The target was the DNA-binding domain of a methylated-DNA-[protein]-cysteine S-methyltransferase from a bacterium of the Terrabacteria group.

Target sequence: MNGTFHSVYEIVARIPEGKVATYGQIAQMLGKPRGARLVGWAMRAAPEHLDLPCHRVINRLGEMAPDYVFGGAHIQRALLEGEGVTFDRHGRVNMERHRWIG

Starting nanobody (VHH), numbered sequentially along the chain: EVQLLESGGGLVQPGGSLRLSCAASGRTFSIKAMGWFRQAPGKGREFVATIIDKKDRKYYGDSVKGRFTISRDNSKNTAYLQMNSLRAEDTAVYYCAAATERRTLLFRESRYDYWGQGTQVTVSS

The predicted pose of the binder on its target:
């Protein structure tokens, strides 16, 4: 499990500014297509010193993480908007434009 | 080394305004972001706002968005926090912070390398 967490962190660290990836996308890149929940657990356990761009990881619908993860849902969105990420009228990331292709 | 000095705190009535200043000195060319945090009695530090170098990208905590505006004057190496529509719950010691490396998640206090000593803001009728 810890080796898998390390692999999650390596992938997340590569997500470019202005792009996003889904939990399921990261799981697929690890060869674990059902592992979206495992990716979520790894993100919660991420060592602070790695300075991972955790805000760039979103669910498959383009929605923000639960409010408490970033001190409020608005904080994650604000971070992404500052990187040039755009949102539709329902508050979901414009995935066609911003999804990282890896 | 960077030194940060806050000023502009004080006593103000609810609905009033204050402008905080954070003057940076020392190796100010190395500053990549400047931010404000606050600490109310008996609470941990709360993220208020940050402004990032060059692009002047600005981020605000939920409790202050729409009421507070962060800005800076690079010629004076000074960041400002304009606080409008103040409420009793804004009462806190306000701390300025500076990051000297490019970092993500600037709402976290751990991302900042240098801190001022704080300035008291009291909102009371």
């Amino acid at each position: 499990m810890n080796g898998t967490f390390h692999s999650v962190y390596e992938i997340v660290a590569r997500i470019p500014e202005g792009k996003v990836a889904t939990y399921g996308q990261i799981a697929q890149m690890l060869g674990k297509p059902r592992g979206a929940r495992l990716v979520g657990w790894a993100m919660r356990a991420a060592p602070e010193h790695l300075d991972l761009p955790c805000h760039r990881v979103i669910n498959r619908l383009g929605e923000m993480a639960p409010d408490y993860v970033f001190g409020g849902a608005h904080i994650q969105r604000a971070l992404l908007e500052g990187e040039g990420v755009t949102f539709d009228r329902h508050g979901r990331v414009n995935m066609e434009r911003h999804r990282w292709i890896g | 080394e960077v030194q940060l000095l806050e000023s502009g705190g004080g006593l103000v009535q609810p609905g009033g305004s204050l402008r905080l200043s954070c003057a940076a000195s020392g190796r100010t060319f190395s500053i990549k972001a400047m931010g404000w945090f606050r600490q109310a009695p008996g609470k941990g530090r709360e993220f208020v706002a940050t402004i990032i170098d060059k692009k002047d990208r600005k981020y605000y905590g939920d409790s202050v968005k729409g009421r507070f505006t962060i800005s800076r004057d690079n010629s004076k190496n000074t960041a400002y926090l304009q606080m409008n529509s103040l409420r009793a719950e804004d009462t806190a010691v306000y701390y300025c912070a500076a990051a000297t490396e490019r970092r993500t998640l600037l709402f976290r206090e751990s991302r900042y390398d240098y801190w001022g000593q704080g300035t008291q803001v009291t909102v009371s009728s």

The target site comprised helical residues E48, C54, H55, R56, H74, I75, A78, L79, G82 and E83, and loop residues E17, D51, L52, P53, F70 and G71. All structures and effects were computational predictions, and none was confirmed by experiment. Each round edited the current lead, initially the starting nanobody, which had no reliable bound pose.

Round 1 made T104A/L105Y in CDR3, and binding was predicted to be poorer. The edits removed a hydroxyl at 104 and put an aromatic ring at 105. Neither version had a reliable pose, so contacts could not explain the loss.

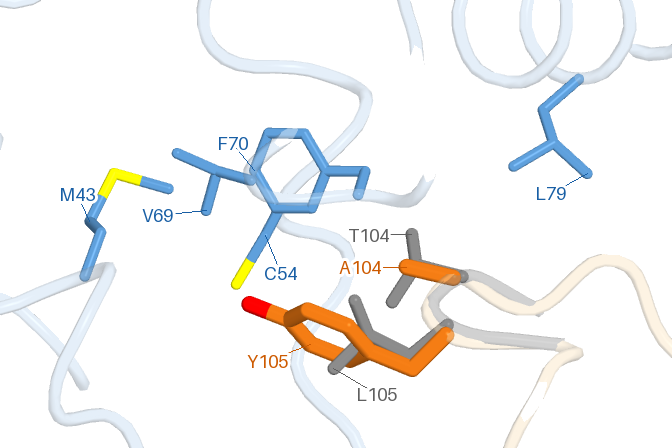
T104A/L105Y near target C54, F70 and L79, with the old binder laid onto the new pose; old side chains are gray, new ones orange and target residues blue. Dashes in these pictures mark polar contacts in a single prediction; a bond that most other predictions lack is treated as absent in the text.

In round 2, R57L/R111K was likely detrimental to binding relative to the current lead. It removed a positive charge from CDR2 and exchanged one for another in CDR3. The nanobody's placement stayed uncertain, and the edits were dropped.

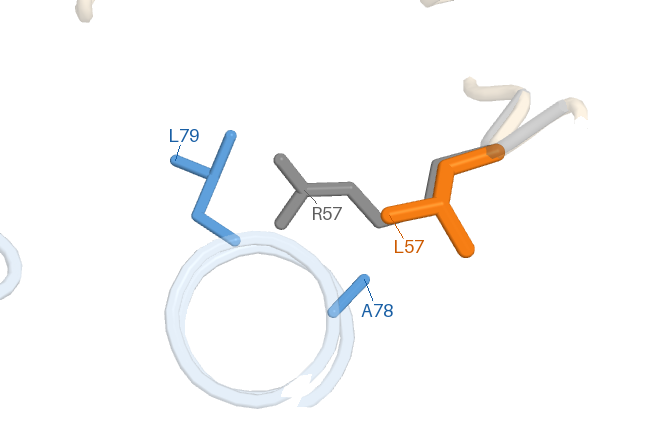
R57L near target A78 and L79, with the old binder laid onto the new pose.

With Y59F/R103N in place in round 3, modelled binding was weaker than for the current lead. CDR2 lost a hydroxyl and CDR3 a positive charge, with no dependable interface in which to trace the effect.

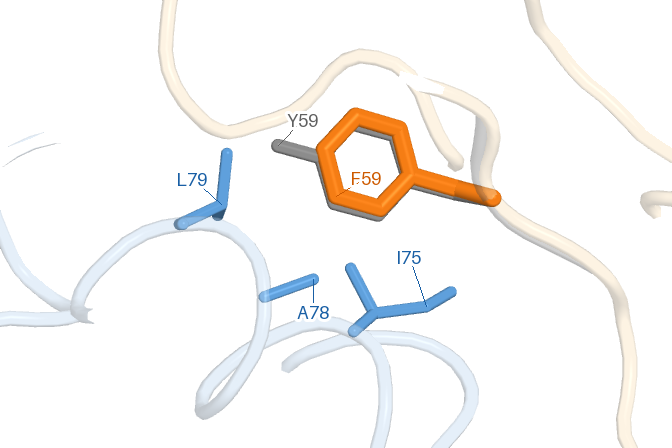
Y59F near target I75, A78 and L79, with the old binder laid onto the new pose.

Round 4 tested T104K/F107W, which was read as a probable loss in affinity. CDR3 gained a long cationic side chain and a larger ring, but the binding mode remained unresolved. The starting nanobody stayed the current lead.

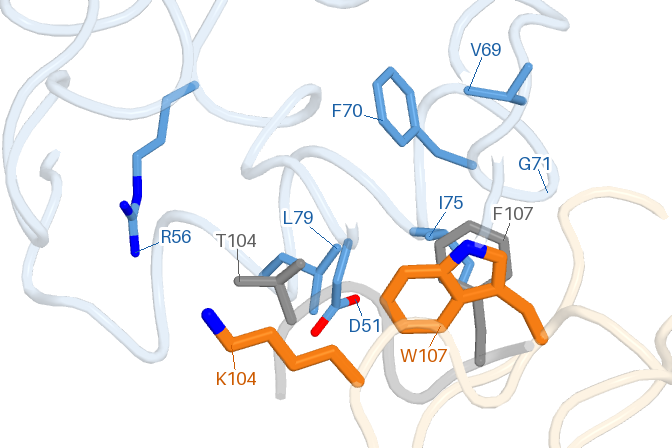
T104K/F107W with target D51, R56, F70, I75 and L79.

Following K58T/T104N in round 5, the complex was predicted to be more stable. A defined pose emerged, in which binder N104 hydrogen-bonded through its backbone to target D51, also bonded to the D51 backbone, and rested against L52, P53 and H55. A short amide that both donates and accepts hydrogen bonds plausibly suited this loop. Binder T58 in CDR2 made no persistent contact, although its contribution was not tested separately. Both edits were carried forward.

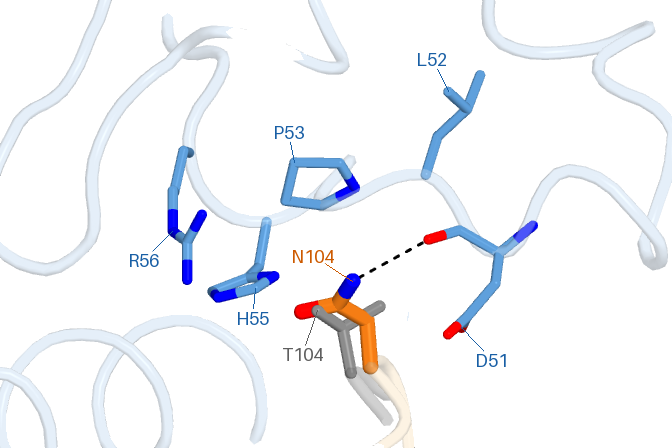
T104N with target D51, L52, P53, H55 and R56.

In round 6, the model estimated that D56G/E101P/N104T/R111Y greatly diminished binding. The pose became unreliable. The edits removed the binder's N104 amide and the salt bridges from its R111 to target E48 and D51, while binder D56 and E101 had made no lasting contacts. Restoring threonine at 104 was a plausible cause, but the new glycine and proline could also have altered the loops.

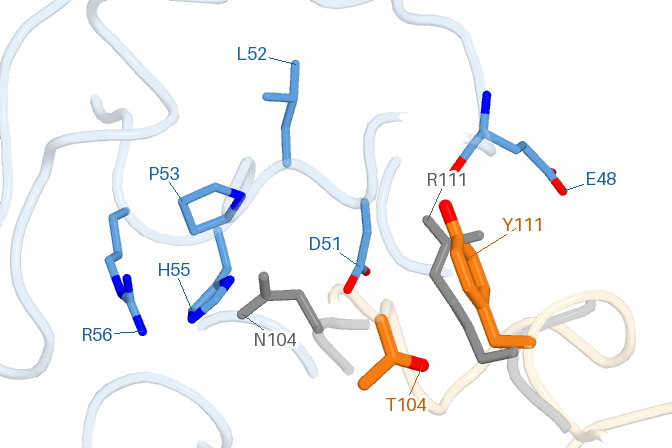
N104T/R111Y with target E48, D51, L52, P53 and H55, the variant laid onto the earlier design's pose.

Round 7 introduced Y59F/F107K/S110W/R111K, and binding was expected to be far poorer. No clear pose survived. In the current lead, binder F107 lay against target F70, I75 and L79, a hydrophobic patch likely to disfavor a charged lysine. Tryptophan also replaced the binder's S110 hydroxyl, which had hydrogen-bonded to target E48. Smaller chemical changes affected binder Y59, on target A78 and L79, and the R111 salt bridges.

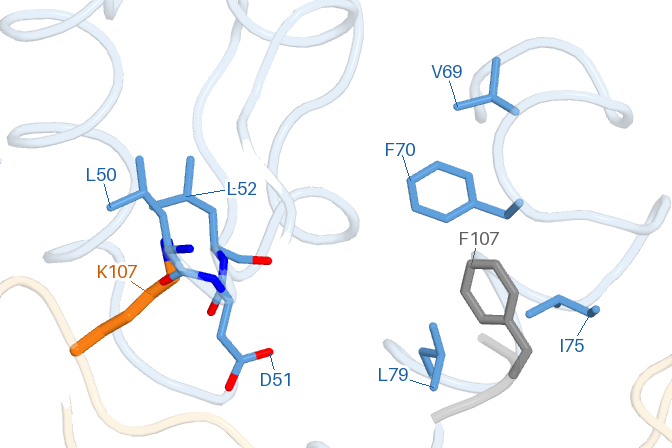
F107K with target F70, I75 and L79, the variant laid onto the earlier design's pose.

In round 8, R57I/R103Y/F107L/R111K was likely highly detrimental to binding. The model could no longer place the nanobody reliably. Binder R57 had formed a salt bridge with target E17 and a hydrogen bond to the G82 backbone, and an isoleucine side chain can make neither. The binder also lost its ring at 107 and the arginines that had met target D51 (R103 and R111) and E48 (R111), so no single cause could be assigned.

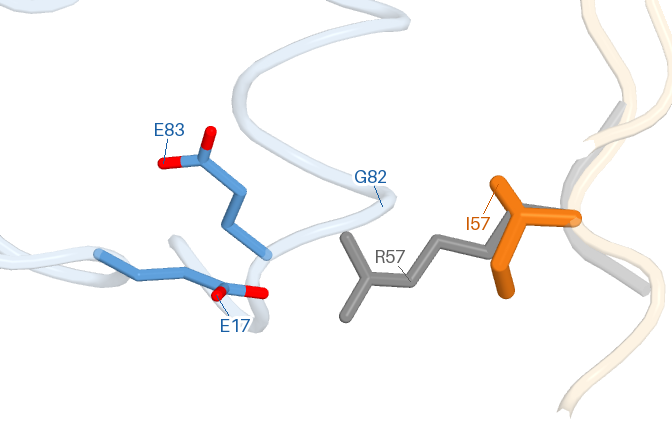
R57I with target E17, G82 and E83, the variant laid onto the earlier design's pose.

With R57G/Y59I in place in round 9, predicted binding was weaker than for the current lead. The pose was again uncertain. Glycine removed the side chain that had reached target E17 and G82, and isoleucine replaced the ring lying on target A78 and L79. This suggested that CDR2 helped anchor the nanobody.

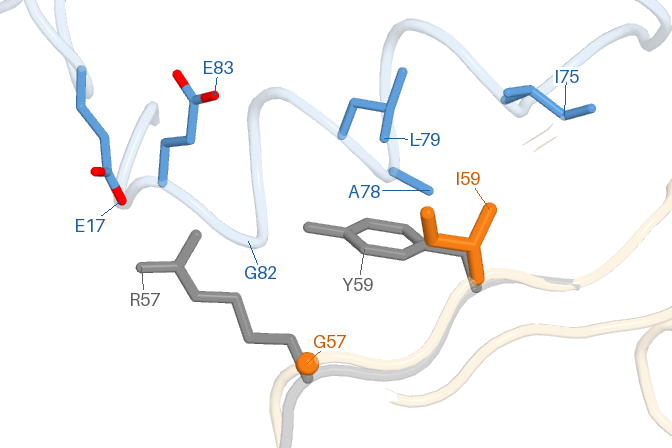
R57G/Y59I with target E17, A78, L79 and G82, the variant laid onto the earlier design's pose.

Round 10 tested L106P/R111S, which was assessed as a probable large gain in affinity. Binder P106 settled against target L79, where leucine had made no consistent contact. Binder S111 gave up the salt bridges to target E48 and D51, but binder R108 now pressed against E48, and N104 against D51. Proline restricts the backbone and may have held CDR3 in a suitable shape, although the edits were not separated. The R111 salt bridges were evidently dispensable in this combination, which became the current lead.

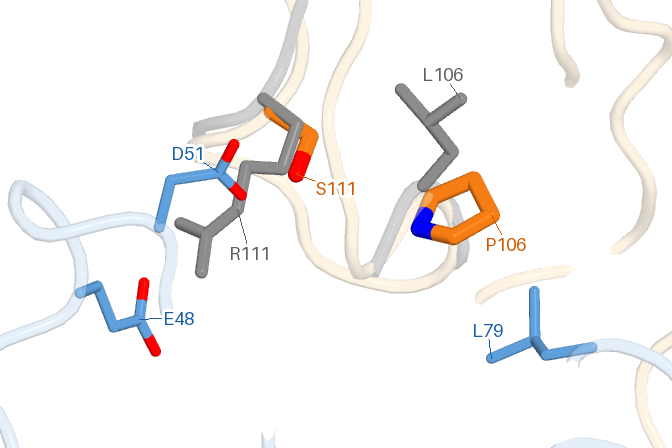
L106P/R111S with target E48, D51 and L79.

Following Y59F/F107L in round 11, the modelled complex was less stable. The pose held, but binder F59 kept only target A78 and L79, losing I75. Binder L107 kept I75 and lost F70 and L79. Both replacements were hydrophobic, so the loss probably reflected less complete coverage of the patch by smaller side chains.

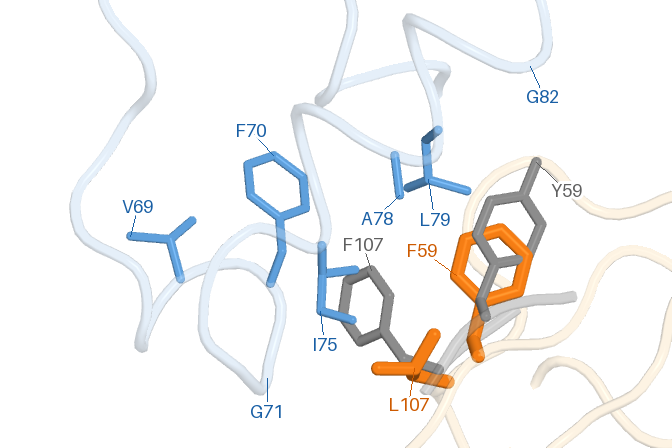
Y59F/F107L with target F70, I75, A78 and L79.

In round 12, the model estimated that F107Q/R108Y sharply diminished binding. A well-defined pose was lost. A polar amide replaced the binder ring on target F70, I75 and L79, and a neutral tyrosine removed the salt bridge from binder R108 to target E48. Either mismatch could have contributed.

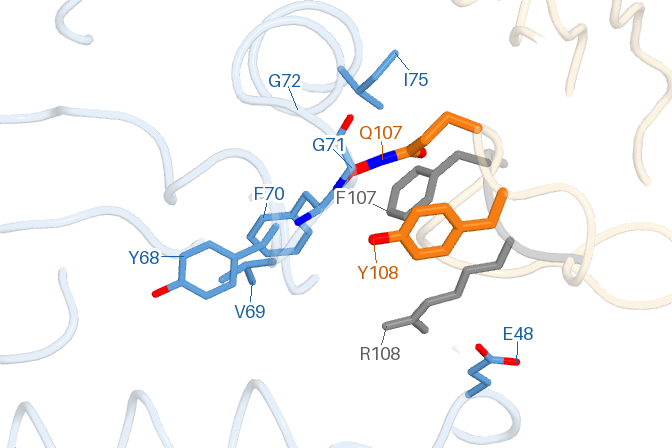
F107Q/R108Y with target E48, F70 and I75.

Round 13 made L105V/P106G, and binding was predicted to be much poorer. The variant had no dependable pose. Binder L105 had contacted target C54, H55 and F70, which the shorter valine might not reach. Glycine removed the proline ring from target L79 and probably made CDR3 more flexible.

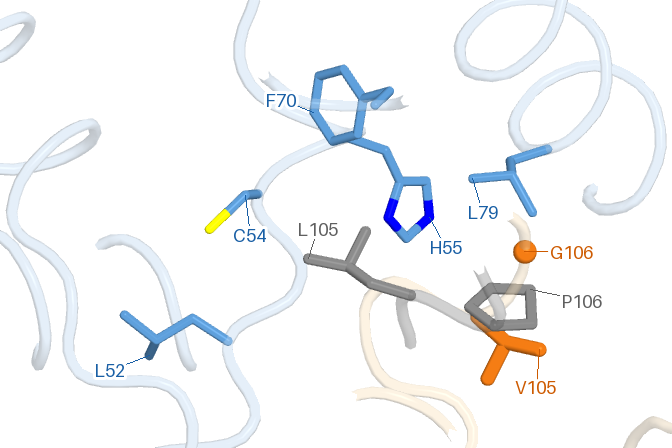
L105V/P106G with target C54, H55, F70 and L79.

In round 14, R57S/Y59E/N104W/L105F was likely very harmful to binding relative to the current lead. The nanobody's position became uncertain. In CDR2, serine shortened the side chain that had reached target G82, and glutamate replaced the ring on nonpolar I75, A78 and L79 with a charge. In CDR3, bulky rings replaced the amide at target D51 and the leucine beside C54, H55 and F70, possibly crowding that region.

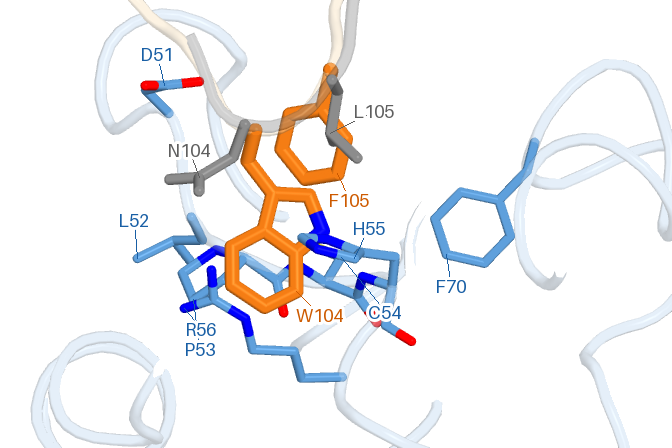
N104W/L105F with target D51, L52, P53, C54, H55 and F70, the variant laid onto the earlier design's pose.

With Y59W/S110K in place in round 15, computed binding was far weaker than for the current lead. No reliable pose remained. Tryptophan may have been too large where binder Y59 had covered target I75, A78 and L79. Lysine offered a charge complementary to target E48, but may have been too long to reproduce the close hydrogen bond of binder S110.

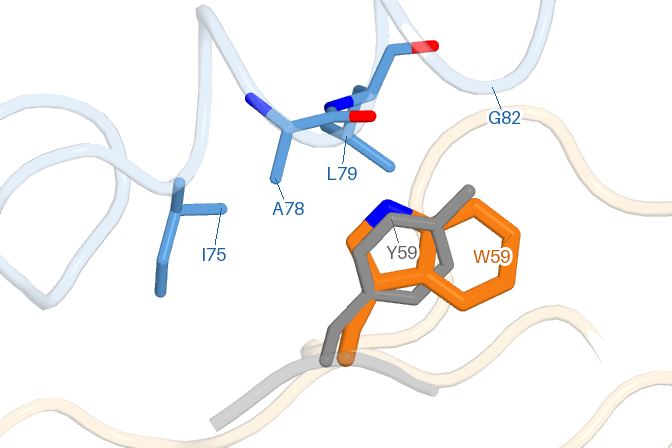
Y59W with target I75, A78, L79 and G82.

Round 16 tested F29S/I52V/E101K/L105Q, which was judged a probable gain in affinity. Binder Q105 traded leucine's packing on target C54, H55 and F70 for hydrogen bonds, from its own backbone to D51 and to the backbone of L52. This extended the polar pairing begun by binder N104 and offered the most direct explanation. Binder positions 29 (CDR1), 52 (CDR2) and 101 (CDR3) had no sustained contact before or after, but indirect effects could not be excluded. All four edits were carried forward.

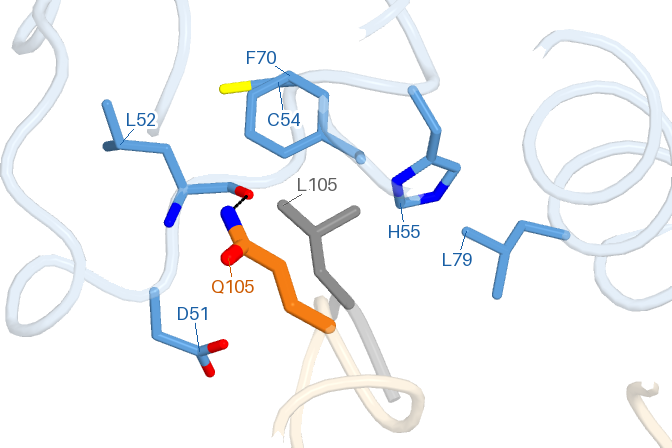
L105Q with target D51, L52, C54, H55 and F70.

Following R57Y/Y59S in round 17, the complex was predicted to be far less stable. Binder Y57 still lay against target G82, but lost the hydrogen bond to its backbone and the salt bridge to E17. Binder S59 only grazed target A78, where tyrosine had spanned I75, A78 and L79. Shape contact at 57 apparently could not make up for the lost polar bonds and hydrophobic cover.

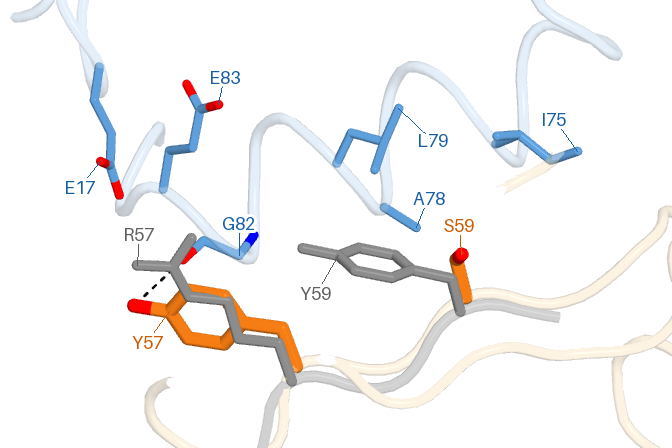
R57Y/Y59S with target E17, I75, A78, L79 and G82.

In round 18, the model estimated that Y59T/F107H strongly diminished binding. Binder T59 retained target A78 and L79 but lost I75. Binder H107 stayed on I75 and gained a hydrogen bond to the F70 backbone, but no longer packed against F70 or L79. Binder R57 also lost its hydrogen bond to target G82, and R103 its contact with D51. Smaller, more polar residues on the hydrophobic patch thus appeared to loosen the wider interface.

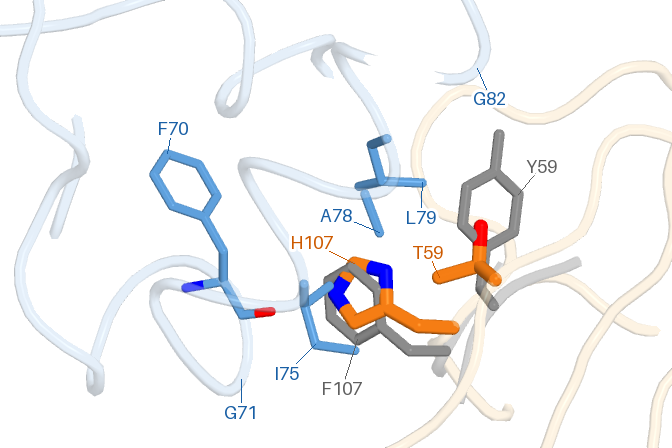
Y59T/F107H with target F70, I75, A78 and L79.

The best design overall came from round 16 and carried F29S/I52V/K58T/E101K/T104N/L105Q/L106P/R111S. It had a confidently modelled interface and was predicted to bind far better than the starting nanobody.

Final sequence: EVQLLESGGGLVQPGGSLRLSCAASGRTSSIKAMGWFRQAPGKGREFVATIVDKKDRTYYGDSVKGRFTISRDNSKNTAYLQMNSLRAEDTAVYYCAAATKRRNQPFRESSYDYWGQGTQVTVSS

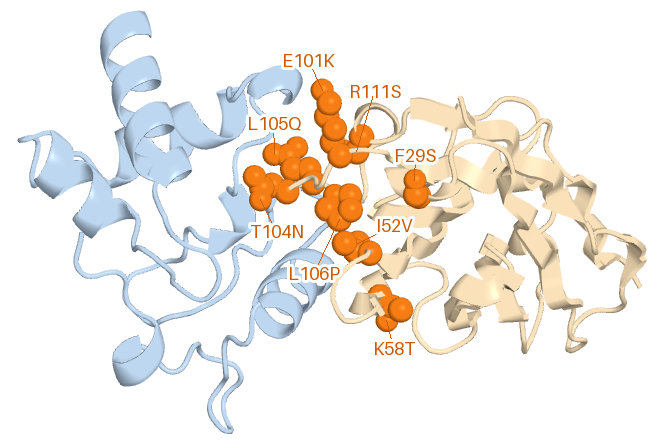
The whole final complex, with the target in pale blue, the binder in pale orange and side chains that differ from the start as orange spheres.

Overall, the predictions favored a binder that covered the target's hydrophobic patch at F70, I75, A78 and L79 and made polar contacts around it. Binder Y59 and F107 supplied aromatic cover, with P106 adding a rigid contact on L79. Along the target's D51–P53 loop, the preferred binder residues were the amides N104 and Q105, which formed hydrogen bonds involving the backbone, while R103 lay against D51. At the edges, binder R57 paired with target E17 and the G82 backbone, and binder R108 and the small hydroxyl of S110 engaged target E48. Position 111 needed no salt bridge in the best design.

The predictions disfavored variants with smaller, charged or bulkier residues at binder 59 and 107, loss of arginine at 57 or 108, large rings at 104 and 105, glycine at 106, or long side chains at 110. Because every round combined edits, these preferences were inferred from groups of changes, and none was established for a single position alone.